Designing a minibinder against a lactoylglutathione lyase family protein

The target is a lactoylglutathione lyase family protein from Actinomycetes.

Target sequence: MCLVISTARGPSPGCLDGGPHPAVPAAREQRMVLQRLEVGLVSTDGGLAEFYAKVLELELLPPLAAGPGVVHRAQGAGNTIKVMVPGNAPEIAEPVWPFFAATGLRYLTVHTSDLDGVITRATALGGRVKHGPISLSPSVRMAVLLDPDGNVLEVVAQTP

Starting binder sequence: MEEIRRRIKFLQTAFNTLYPIERKIQKYYNYLRRKRKALGKAAKSDPKINRTIAILAPILDKLFPILYTIMKLIEFLSAKLQALEAAAQ

Every structure here, like every gain, loss or tie in binding, is a computational estimate rather than a measurement.

1. Problem: After the edit E22->K, does the design bind better or worse than the starting sequence, our first baseline? Solution: It is predicted to bind worse. E22, in the binder's first helix, rests against target P98, while the lysine variant cannot be placed reliably on the target. Reversing the charge in a helix already rich in lysine and arginine may be the difficulty. E22 stays.

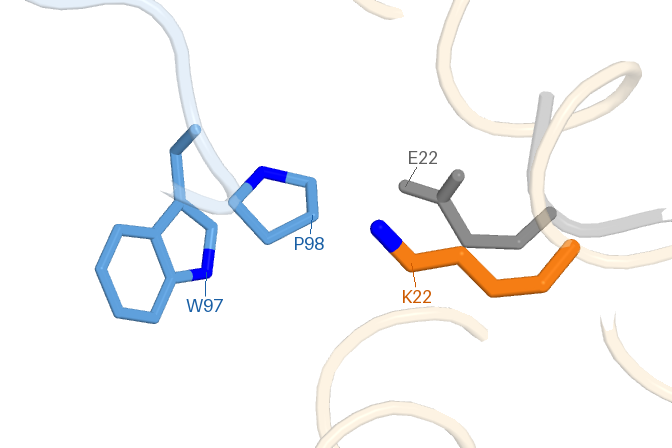
E22->K beside target W97 and P98, with the old side chain in gray, the new one in orange and target residues in blue. Here and below, any dashes link polar atoms that lie close in one sampled model; the text goes by what most predictions agree on, which may be fewer bonds.

2. Problem: Is the M71->Q variant predicted to bind the target more strongly? Solution: No, it appears comparable. M71, in the binder's second helix, lies against target F100. The more polar glutamine makes no lasting contact, and binder F76 also loses touch with target L136. Neither contact seems essential, but with nothing gained, the baseline keeps M71.

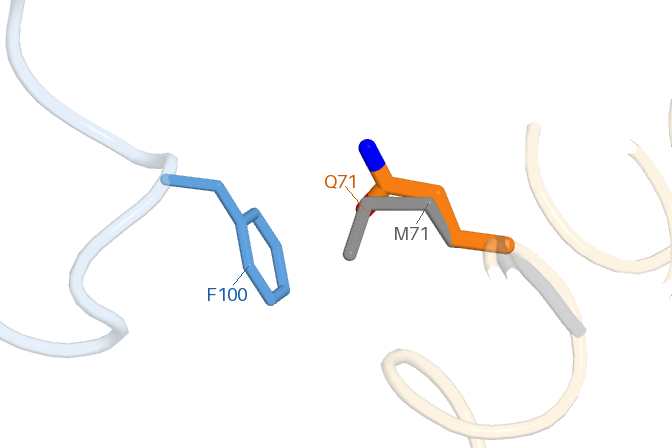
M71->Q beside target F100.

3. Problem: Is complex formation favored or disfavored by E22->S? Solution: Disfavored, according to the prediction. With serine in place of the glutamate that meets target P98, no dependable bound arrangement emerges. Serine may be too short to reach the proline ring, and it generally supports a helix less well. The edit is dropped.

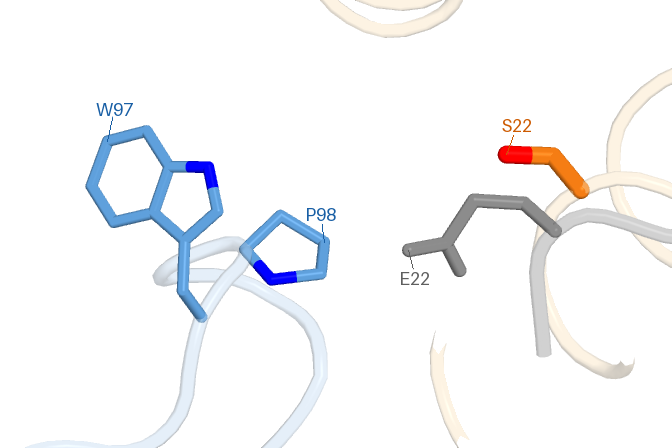
E22->S with target W97 and P98.

4. Problem: Can F76->Y be regarded as beneficial for engaging the target? Solution: No, it is predicted to be inconsequential. In the binder's second helix, F76 touches target L136 and S137. Tyrosine keeps only the S137 contact, while binder K72 takes up L136. That exchange may explain the tie, and F76 remains.

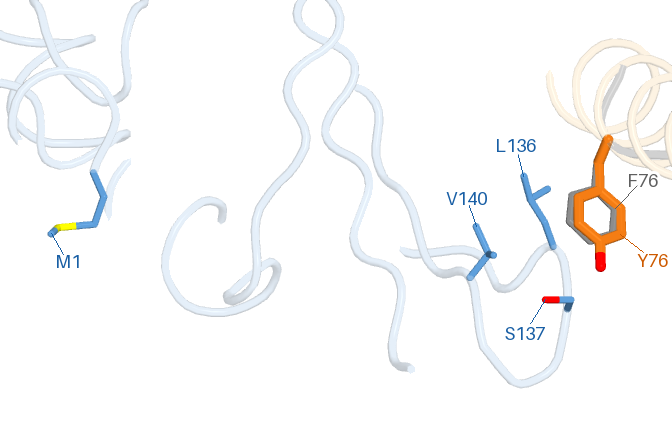
F76->Y with target M1, L136, S137 and V140.

5. Problem: How does E75->M look for binding? Solution: Poor; predicted binding deteriorates. Neither residue at this second-helix position holds a steady contact with the target. Target L136 passes from binder F76 to K72, but the same shift comes at no cost in step 4, so the contacts do not explain the loss. E75 is retained.

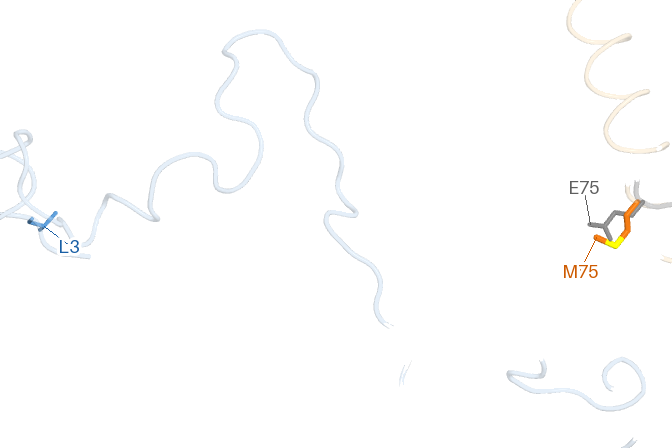
E75->M near target L3.

6. Problem: With K72->Y, is the design a better or worse binder than the baseline? Solution: It is expected to bind worse. K72, in the binder's second helix, lies against target M142 and forms a salt bridge with target E154. The tyrosine variant has no convincing placement. Lysine offers a flexible hydrocarbon stem for the methionine and a positive tip for the glutamate, a combination that a neutral ring probably cannot replace. K72 stays.

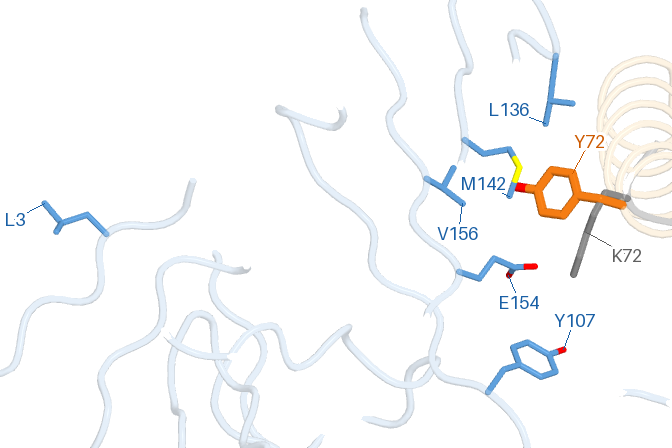
K72->Y among target residues including L136, M142 and E154.

7. Problem: Is the variant carrying E75->I and A79->L predicted to bind more strongly? Solution: No, it appears to bind more weakly. Neither original second-helix residue steadily touches the target, and the modelled complex becomes uncertain with the two hydrophobic replacements. The contacts offer no explanation, and neither edit can be blamed alone. Both are discarded.

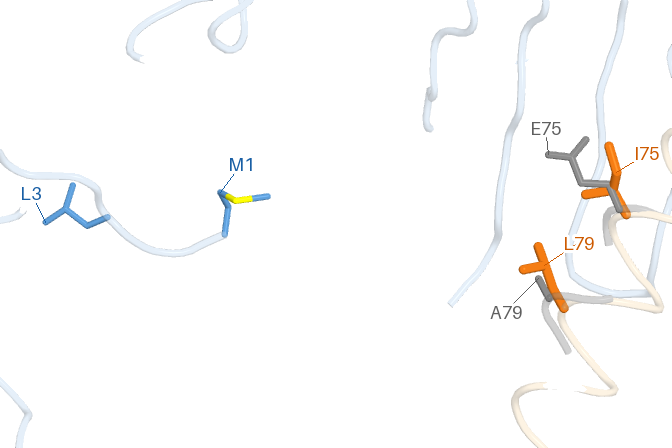
E75->I and A79->L near target M1 and L3.

8. Problem: Does A79->S favor or disfavor formation of the complex? Solution: Neither; computed binding is essentially unaffected. Alanine and serine both lack a persistent target contact here, which fits a site indifferent to this small change in polarity. The baseline keeps A79.

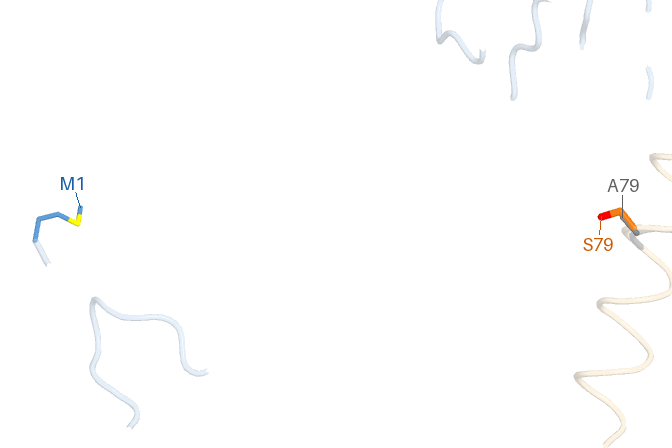
A79->S near target M1.

9. Problem: Can L67->I be counted as a benefit to target engagement? Solution: No, its predicted effect is negligible. L67, in the binder's second helix, only grazes target F100, whereas isoleucine settles against it. The two side chains are alike in size and hydrophobicity, so the closer fit presumably adds little. L67 remains.

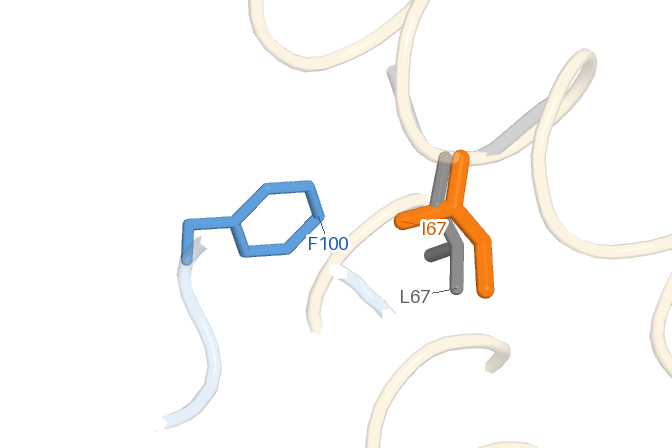
L67->I beside target F100.

10. Problem: How does E22->Y look for binding? Solution: Unremarkable, with predicted binding about unchanged. Tyrosine preserves the contact with target P98. Binder Q26 now meets that proline too, binder N30 hydrogen-bonds to the backbone of target W97, and binder T69 reaches target I134. Against this, binder F64 loses target F99 and K130, and binder Y68 loses its packing against target E154, so gains and losses may cancel. Taken with steps 1 and 3, this suggests that position 22 needs some bulk and no positive charge, while a negative charge is optional. E22 stays.

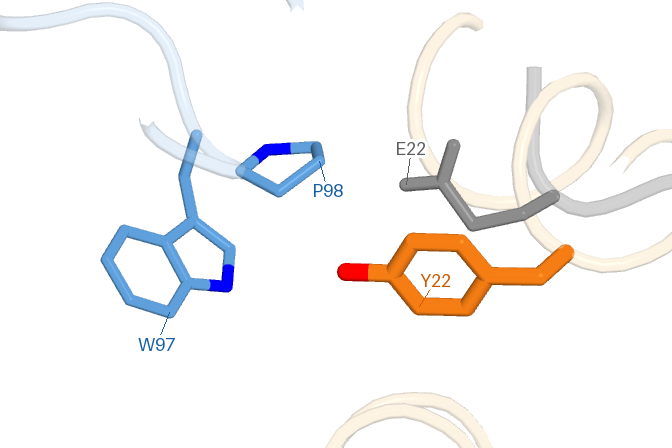
E22->Y with target W97 and P98.

11. Problem: After Y68->N and F76->N together, is binding better or worse than in the baseline? Solution: It is predicted to be worse. Y68, in the binder's second helix, nestles among target F99, H131, M142, V144 and E154, and hydrogen-bonds to that glutamate. Binder F76 covers target L136 and S137. With both rings replaced by small polar amides, no trustworthy complex emerges. Lost hydrophobic packing is a likely cause, though this step cannot divide it between the edits. Neither is kept.

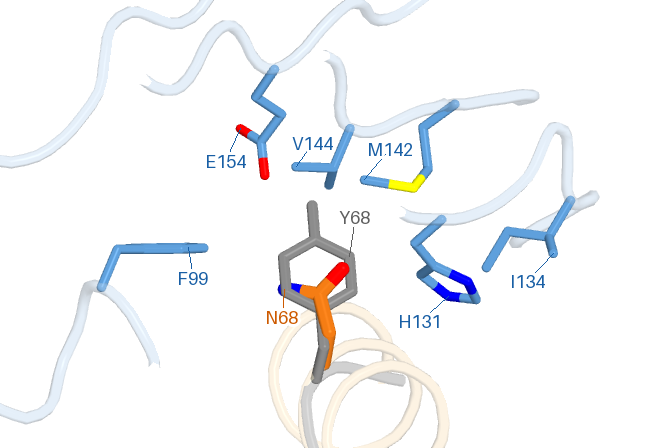
Y68->N among target F99, H131, I134, M142, V144 and E154.

12. Problem: Is the variant with A43->G and T69->D predicted to bind more strongly? Solution: Yes, it appears to. Binder position 43 lies in a loop and has no steady target contact before or after. In the second helix, T69 hydrogen-bonds to target H131, and aspartate keeps that bond while also pressing against the histidine. Binder L73 meanwhile lets go of target L136. A carboxylate may be a better partner for the histidine ring, but a contribution from the glycine cannot be excluded. Both edits enter the baseline.

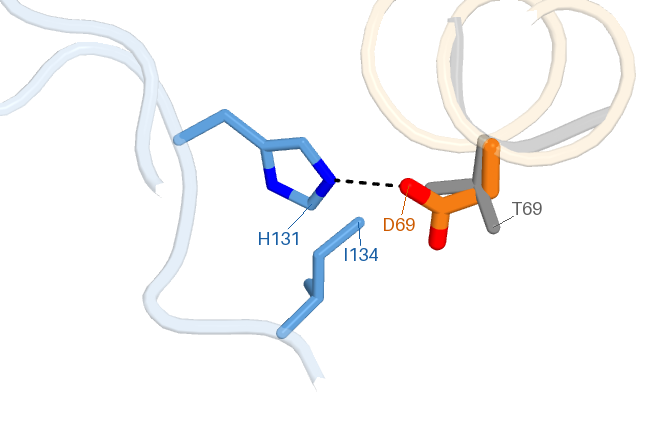
T69->D with target H131 and I134.

13. Problem: Is complex formation favored or disfavored by adding N30->D? Solution: Favored, in the prediction. Neither asparagine nor aspartate at this first-helix position steadily touches the target, so direct contacts do not account for the gain. One possibility is that a negative charge steadies the helix near binder R33 and R34. D30 is carried forward.

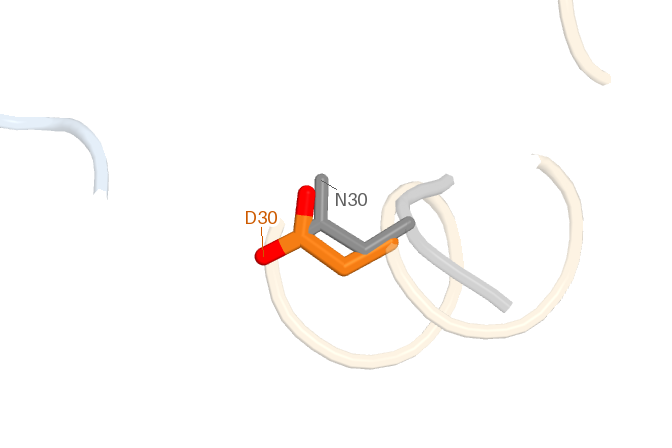
N30->D, with no target residue close enough to be drawn.

14. Problem: Can P65->G be regarded as beneficial for engaging the target? Solution: Yes, it is predicted to be beneficial. P65, in the binder's second helix, leans on target H131, whereas glycine hydrogen-bonds to that histidine through its backbone. Binder D61 also gains a salt bridge with target K130, and binder D69 reaches target I134. Removing the rigid proline ring plausibly lets this stretch of helix settle closer to the target's strand. G65 joins the baseline.

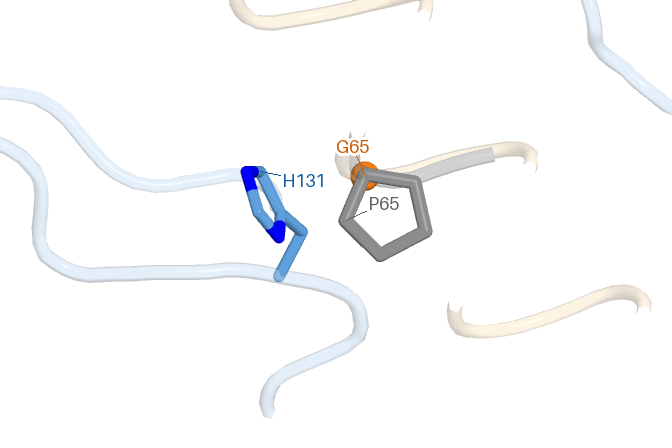
P65->G beside target H131.

15. Problem: How do Y68->H and F76->R together look for binding? Solution: Very poor; predicted binding deteriorates sharply. In the current baseline, Y68 contacts target F99, H131, I134, V144 and E154. Histidine keeps F99, V144 and the hydrogen bond to E154 and adds target M142, but it gives up packing against H131, I134 and E154. At binder position 76, arginine trades target S137 for L136 and V140, bringing a charged side chain beside hydrophobic ones. Either the smaller ring or the new charge could be responsible, and preserving the hydrogen bond is evidently not enough. Both edits are dropped.

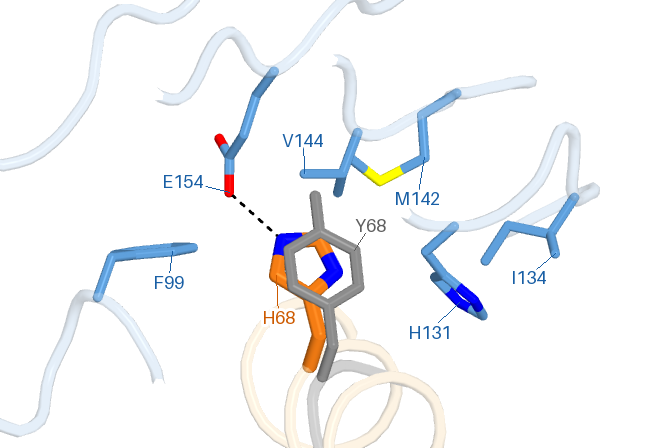
Y68->H among target F99, H131, I134, M142, V144 and E154.

The best design overall is the baseline from step 14. It carries N30->D, A43->G, P65->G and T69->D, has a confidently modelled interface, and is predicted to bind far better than the start.

Final binder sequence: MEEIRRRIKFLQTAFNTLYPIERKIQKYYDYLRRKRKALGKAGKSDPKINRTIAILAPILDKLFGILYDIMKLIEFLSAKLQALEAAAQ

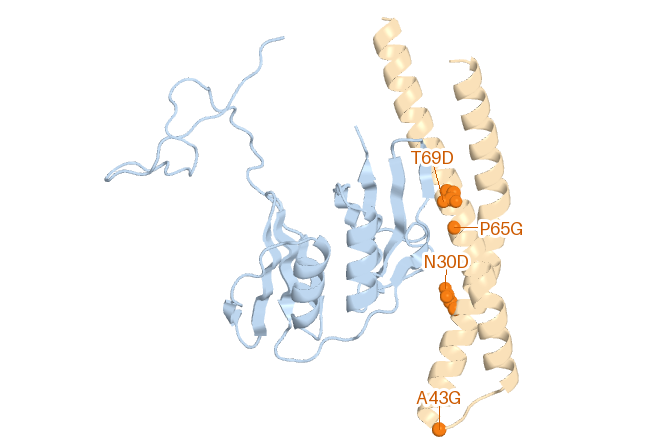
The final complex, with the target in pale blue, the binder in pale orange and side chains that differ from the start as orange spheres.

What, then, does this target want from a binder? The predictions favor an interface centered on large aromatic side chains. Binder F64 spans the target loop from W97 to F100 and the strand residues K130, H131 and V144, although it is never itself edited. Binder Y68 fills the neighboring surface and hydrogen-bonds to target E154. Binder F15, Y19, E22, R23, Q26 and M71 line the same loop, with glutamate or tyrosine acceptable at position 22.

Around this center, the modelled complex pairs opposite charges: binder R33 with target E94, binder D61 with target K130, and binder K72 with target E154. Next to target H131, the predictions favor glycine over proline at binder position 65, along with aspartate at 69, whose gain is seen only together with G43. They also favor aspartate at 30, despite its lack of a steady contact.

The predictions argue against lysine or serine at binder position 22, tyrosine at 72, methionine at 75, and the pairing of I75 with L79. They also disfavor replacing Y68 and F76 together with more polar residues. Q71, Y76, S79 and I67 are each tolerated, but none brings a predicted gain.